The target is 8-oxo-dGTP diphosphatase from an unclassified Moorella.

Target sequence: MSTSDTQNPKPPTLVTAGVIFNEGKVLIAQRKKGDRLAGKWEFPGGKVEPKEKPKDCLIRELKEELGIEVEVIDIFHAFTYQYPWGKMQFIAYLARLTPASREPEAIECEDYRWVPIKDLPEYDFVPADWEIVGELLKLIAIH

Starting nanobody, numbered sequentially along the chain: EVQLVESGGGLVQAGGSLRLSCVASGISIEGHALAWYRQPPGNERDWVATIVDSVGNYADSVKGRFTVSRDNAKNTLYLQMNSLEPEDTATYYCWDWTERIWGQGTLVTVSS

Modelled complex:
Amino acid sequence: MSTSDTQNPKPPTLVTAGVIFNEGKVLIAQRKKGDRLAGKWEFPGGKVEPKEKPKDCLIRELKEELGIEVEVIDIFHAFTYQYPWGKMQFIAYLARLTPASREPEAIECEDYRWVPIKDLPEYDFVPADWEIVGELLKLIAIH
Amino acid sequence: EVQLVESGGGLVQAGGSLRLSCVASGISIEGHALAWYRQPPGNERDWVATIVDSVGNYADSVKGRFTVSRDNAKNTLYLQMNSLEPEDTATYYCWDWTERIWGQGTLVTVSS
Repeated sequence: MSTSDTQNPKPPTLVTAGVIFNEGKVLIAQRKKGDRLAGKWEFPGGKVEPKEKPKDCLIRELKEELGIEVEVIDIFHAFTYQYPWGKMQFIAYLARLTPASREPEAIECEDYRWVPIKDLPEYDFVPADWEIVGELLKLIAIH
Repeated sequence: EVQLVESGGGLVQAGGSLRLSCVASGISIEGHALAWYRQPPGNERDWVATIVDSVGNYADSVKGRFTVSRDNAKNTLYLQMNSLEPEDTATYYCWDWTERIWGQGTLVTVSS
């Protein structure tokens, strides 16, 4: 019997998220009706596809979901989260709109908003993204 | 063609240290998210650490004791394991999130 993939655990999932600043506010998106966790808010992004680098995934997802073009600056936070359906690895990137980018449009989401960090707790985030909210709140607490 | 090969495992006394390496061939690891997993004897494979660029993220059980790092020029992922405990006994595997491949594993045995 080989040590093949048939006996290995289910491949873990890698998810990217964008922490995108513009004029002191951060971009959040509302999940579409019909999606898992519909109506909750998240930092936009998505699952990394096979053969796709994490930064490329974020750029692709933001264009698909919101029609924006971004420059990835650096990793903001990386963490794991355990959902009932699986353990997921998250990479939250710091990013900014490129000069060529259009304004966001709700293409594959229900809504979007530019929100000051201090106001983020007023939104009903998907469970995992509270980790990102927490890291962002630390920035205004320290500063 | 594309392979990840772990090395550096062995028998070590509790409180000791080991450094694991995972060398990639057939691909460049630059830009990839990489991880270490471990499978204790008779148990399932558990996440240990992930590295993206130069930033590491760790399971609670290893925080402060293990450090993940990479050297893109050598196409190598490392795991520095300090203050080892018998509970760290496992086969350690590297994983490339981009390529979706596992290494063959390297056995670490921590004796009390």

All structures and binding effects here come from computation, not from measurement.

Q: What does E30→T do in the binder's CDR1?

A: Predicted binding is reduced, and the starting design remains the incumbent. E30 only grazes target K53, yet the variant cannot be placed reliably on the target. Losing a negative charge near that lysine may matter, but so faint a contact explains little.

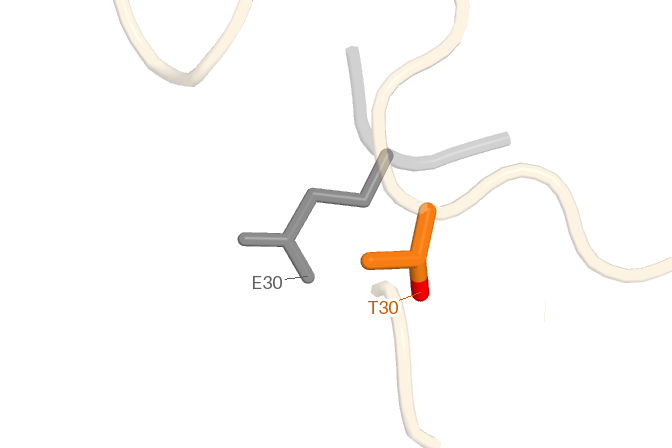
E30→T, with no target residue near enough to draw; close-ups show old side chains in gray, new ones in orange and target residues in blue. Dashes in these pictures mark polar contacts in a single prediction; only those that persist from model to model count as bonds in the text.

Q: How does E30→D + V52→T + T98→N fare?

A: Computed binding goes down sharply, with no dependable pose. In the incumbent, CDR2's V52 rests against target I75 and I91, while CDR3's T98 forms a backbone-to-backbone hydrogen bond with target K51. Threonine brings a hydroxyl to a greasy patch, a plausible cost, though any of the mutations could be responsible.

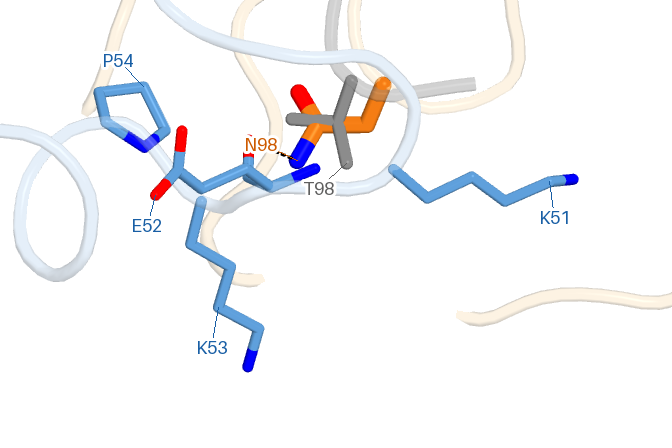
T98→N beside target K51, E52, K53 and P54.

Q: What about E30→Y + G31→Y + W97→I?

A: This variant badly underperforms in silico, and its placement is uncertain. Binder E30 and G31 only brush the target near K53, whereas W97 in CDR3 lies against target P12, T13, L14 and Q89. Isoleucine may cover that surface poorly, or two tyrosines may crowd CDR1.

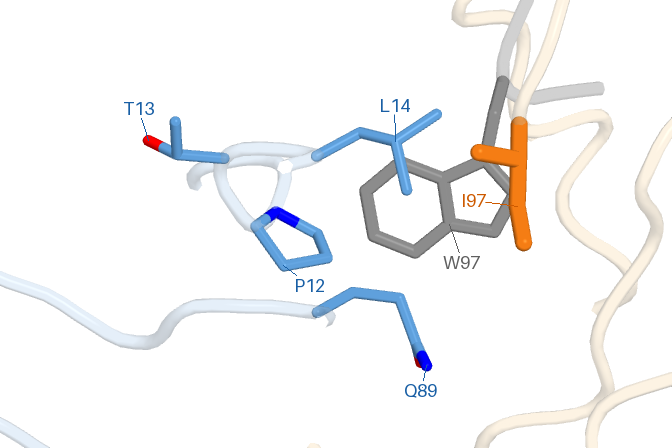
W97→I with target P12, T13, L14 and Q89.

Q: What happens with E99→D in CDR3?

A: The mutation is computed to be unfavorable. Binder E99 leans on target K51 and forms a salt bridge with it, while the variant finds no convincing pose. Aspartate keeps the charge but is one methylene shorter, so reach probably matters here.

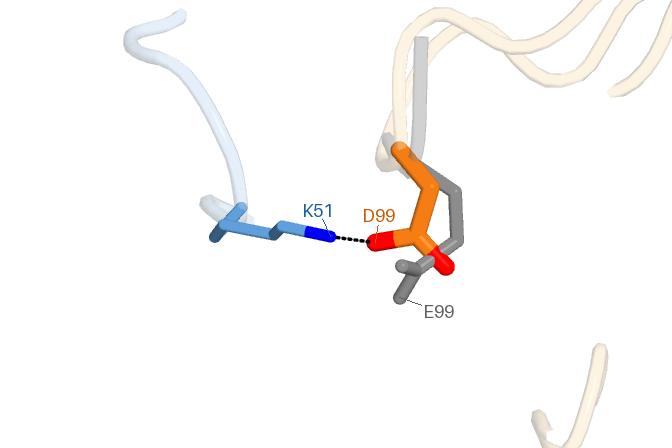
E99→D next to target K51.

Q: Where does V52→K + D53→E + N57→W in CDR2 lead?

A: Predicted binding is greatly reduced, and no clear arrangement emerges. In the incumbent, V52 meets target I75 and I91, D53 pairs with target K55, and N57 hydrogen-bonds to the backbone of target A78. A charge against the isoleucines and a bulky ring at 57 are both suspects.

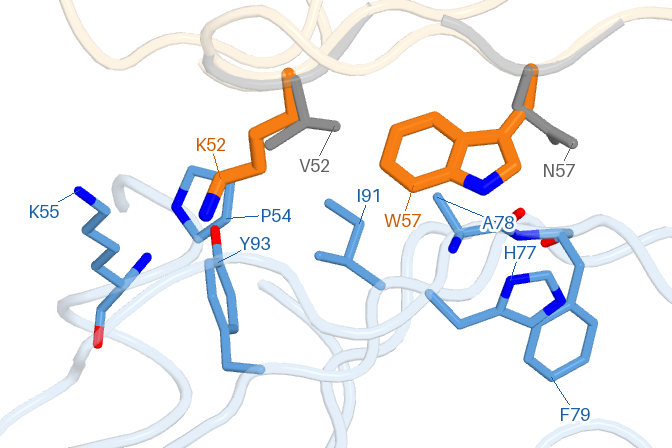
N57→W and V52→K overlaid on the incumbent's pose, near target K55, A78, F79, I91 and Y93.

Q: And R100→I in CDR3?

A: Computed binding goes down. Binder R100 lies against target P50 and hydrogen-bonds to the backbone of target V48. The variant's position is unresolved, so we can only infer that short, branched isoleucine is a poor stand-in for arginine's long, flexible chain.

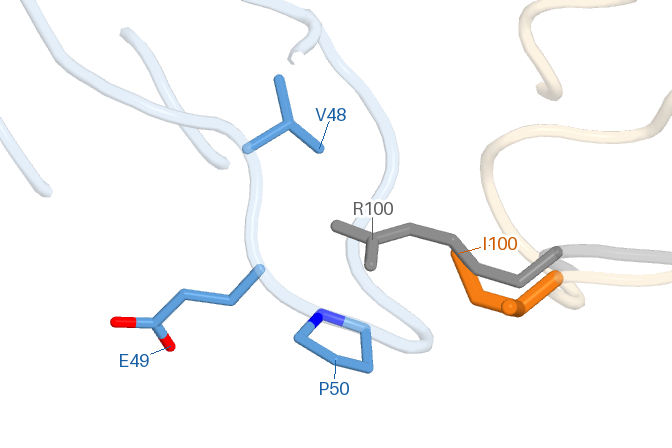
R100→I alongside target V48, E49 and P50.

Q: What comes of T50→D + N57→D + E99→G?

A: The combination is computed to be strongly unfavorable and yields no trustworthy complex. It alters the binder residues that hydrogen-bond to target Q89 (T50) and A78 (N57), and removes E99's salt bridge to target K51. Since merely shortening E99 is costly, glycine there is a likely contributor.

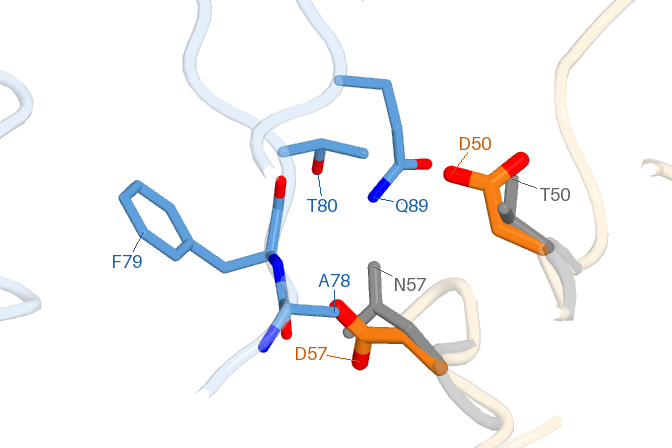
N57→D and T50→D superimposed on the incumbent's pose, with target A78, F79, T80 and Q89.

Q: How does the binder respond to E30→L + D53→N + R100→I?

A: Predicted binding falls steeply, again without a settled pose. R100→I is already unfavorable alone. Neutralizing binder D53 also forfeits its salt bridge with target K55, and leucine removes the acid near target K53, either of which may deepen the loss.

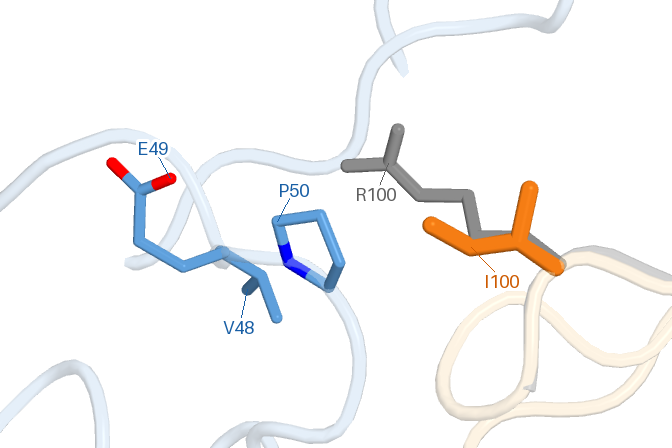
R100→I set onto the incumbent's pose, by target V48, E49 and P50.

Q: What is the effect of N57→D + R100→P?

A: Predicted binding is greatly improved, and this variant becomes the incumbent. Binder D57 still touches target A78 and P100 still touches target P50, although the old hydrogen bonds from both positions are absent. Nearby, binder T98 shifts its packing from target K51 to E52 and K53, and E99 gains a backbone-to-backbone hydrogen bond with K51.

Proline may steady CDR3, but neither mutation is tested alone. The earlier loss involving N57→D evidently does not rule out aspartate there.

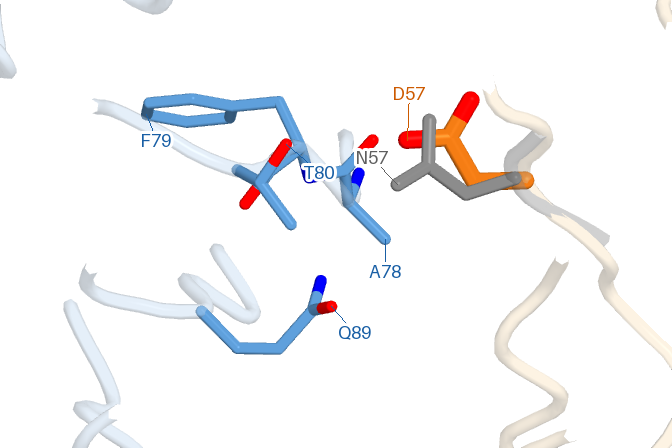
N57→D facing target A78, F79, T80 and Q89.

Q: What does V52→L + D53→Y + V55→R do to CDR2?

A: Computed binding drops far below the incumbent's, and the variant docks in no definite way. Both binder valines touch target I75, with V52 also reaching I91, and D53 pairs with target K55. Three larger side chains may overfill this site, and tyrosine cannot keep the salt bridge.

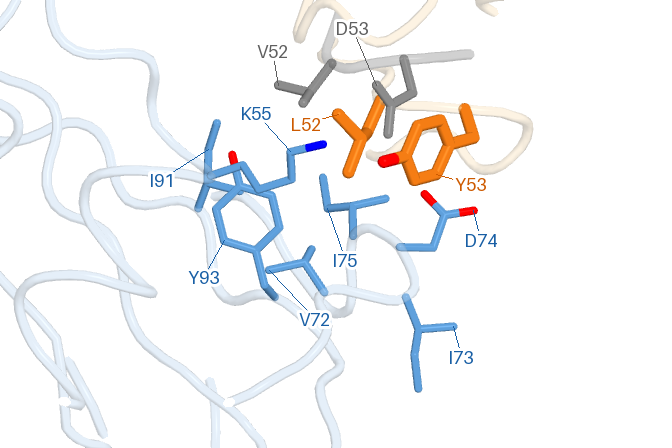
V52→L and D53→Y near target K55, D74, I75, I91 and Y93.

Q: How about G56→A + D57→N + T98→V?

A: It underperforms by a wide margin in silico, with no credible pose. Binder G56 has no lasting target contact, D57 touches target A78, and T98 holds the stretch from target K51 to K53. Valine could keep T98's backbone hydrogen bond, so the contacts leave the cause open. Losing glycine's flexibility or undoing N57→D may contribute.

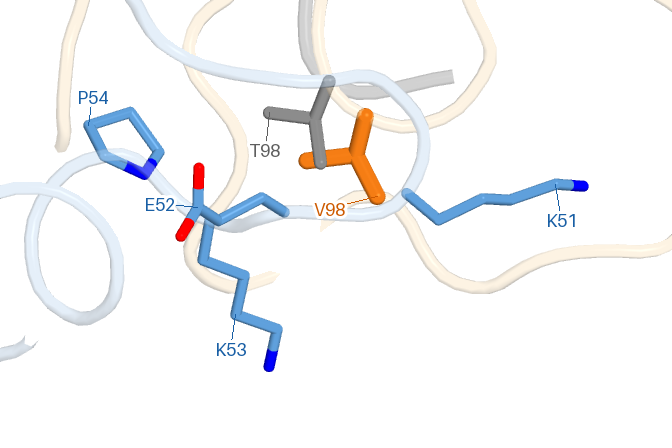
T98→V with target K51, E52, K53 and P54.

Q: What follows from W97→F in CDR3?

A: Predicted binding is improved, and the mutation joins the incumbent. Like tryptophan, phenylalanine lies against target P12, L14 and Q89, but it trades P11 for T13. Binder W95 and W102 gain contact with target P12, while binder R45 loses a hydrogen bond to target N8. The smaller ring seems to preserve the aromatic packing while letting its neighbors close around the proline.

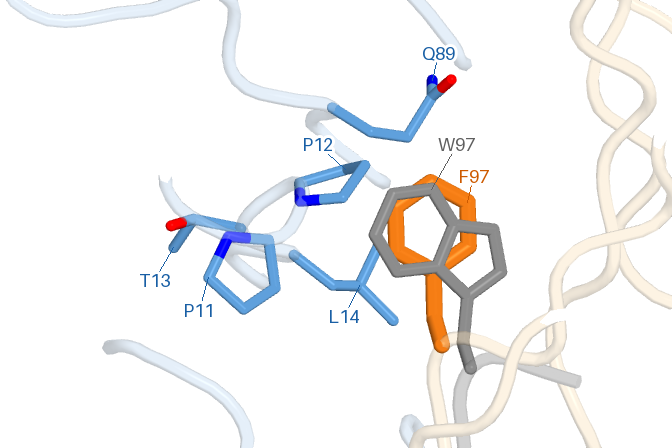
W97→F among target P11, P12, T13, L14 and Q89.

Q: How does I29→L + D57→Q + T98→V compare?

A: Computed binding goes down, so the incumbent stays. Binder position 29 makes no lasting target contact either way. Q57 gives up D57's hydrogen bond to the backbone of target F79, but touches A78, F79 and Q89 and hydrogen-bonds to T80.

Binder V98 touches target K51 and K53 but lacks threonine's backbone hydrogen bond with K51. Framework contacts shift too, with binder Y37 leaving target P12 and W47 leaving T80. These losses may outweigh glutamine's additions.

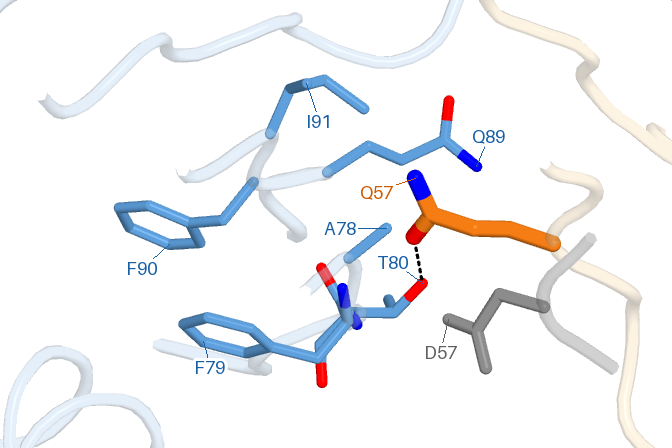
D57→Q beside target A78, F79, T80 and Q89.

Q: What results from V55→K + T98→Q + E99→Q?

A: Predicted binding is much reduced. Binder K55 keeps contact with target I75 and adds a salt bridge to target D74, and Q98 hydrogen-bonds to the backbone of target E52. However, positions 98 and 99 both lose their backbone hydrogen bonds with target K51, and Q99 loses the salt bridge, barely reaching that lysine.

Binder F97 also leaves target P12, and P100 leaves P50. A loosened CDR3 probably costs more than the new charge pair supplies.

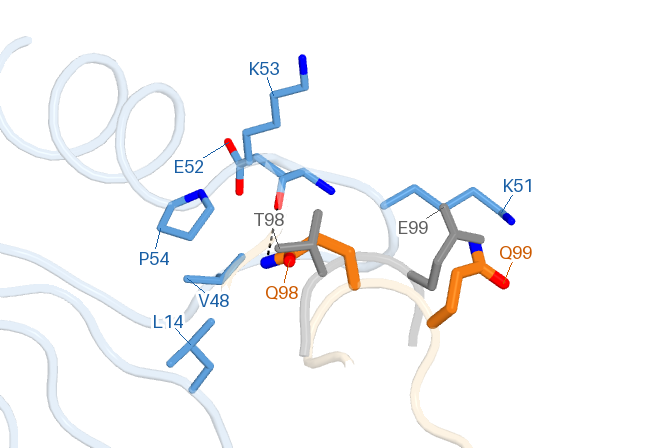
T98→Q and E99→Q around target K51, E52, K53 and P54.

Q: What happens with D53→E + S54→D + P100→R?

A: The variant outperforms the incumbent in silico and replaces it. Binder E53 keeps the salt bridge to target K55 and the contact with I75, despite approaching the like charge of target D74. Position 54 has no persistent contact before or after, and the restored R100 rests on target P50 as proline does.

Elsewhere, binder W47 gains packing and a hydrogen bond with target Q89, and D57 gains packing on F79, while T50's packing on Q89 and T98's on K53 are lost. No single mutation can claim the gain, but proline at 100 is evidently dispensable in this setting.

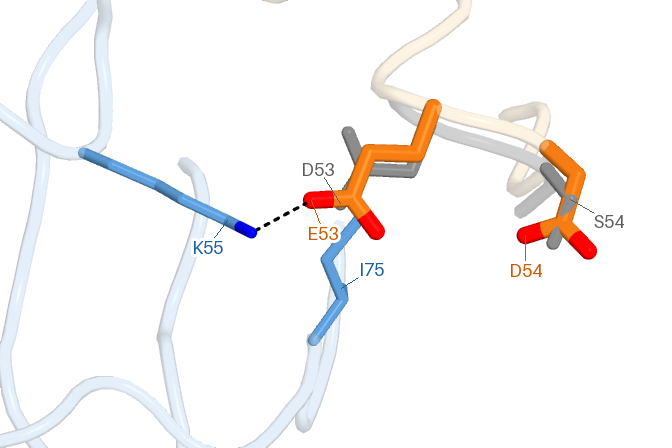
D53→E and S54→D with target K55 and I75.

This last variant is the best overall, with a confidently modelled interface and predicted binding far above the start. It carries D53→E + S54→D + N57→D + W97→F.

Final sequence: EVQLVESGGGLVQAGGSLRLSCVASGISIEGHALAWYRQPPGNERDWVATIVEDVGDYADSVKGRFTVSRDNAKNTLYLQMNSLEPEDTATYYCWDFTERIWGQGTLVTVSS

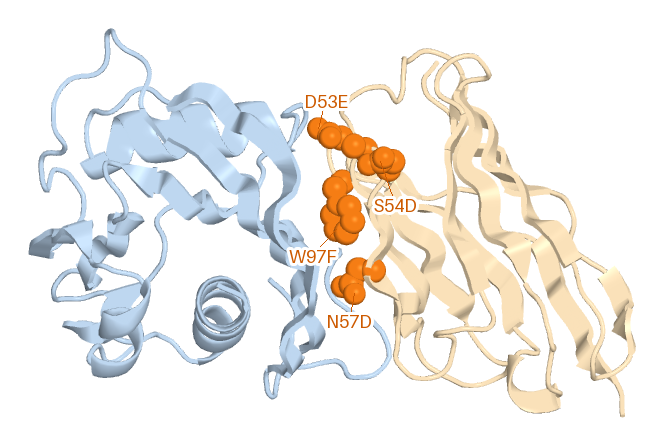
The final complex, with the target in pale blue, the binder in pale orange and side chains that differ from the start as orange spheres.

The predictions favor a binder that covers target P11 to L14 with aromatic rings. Binder Y37, W95, F97 and W102 gather around P12, and phenylalanine is preferred to tryptophan at 97. Along target P50 to E52, they favor threonine at 98 with its backbone bonded to K51, a full-length glutamate at 99 for the salt bridge, and arginine or proline at 100.

On the target's strands, the best design sets binder V52 and V55 against I75, with V52 also on I91. It puts D57 against A78 and F79, and W47 and T50 within hydrogen-bonding reach of Q89. An acid at binder position 53 pairs with target K55.

The predictions argue against shortening or neutralizing binder E99, isoleucine at 100 and threonine at 30. Replacing V52 or T98, or removing the acid at 53, also accompanies computed losses, though only in combination with other mutations. New contacts appear to be a poor trade when they come at the expense of CDR3's hold on target K51.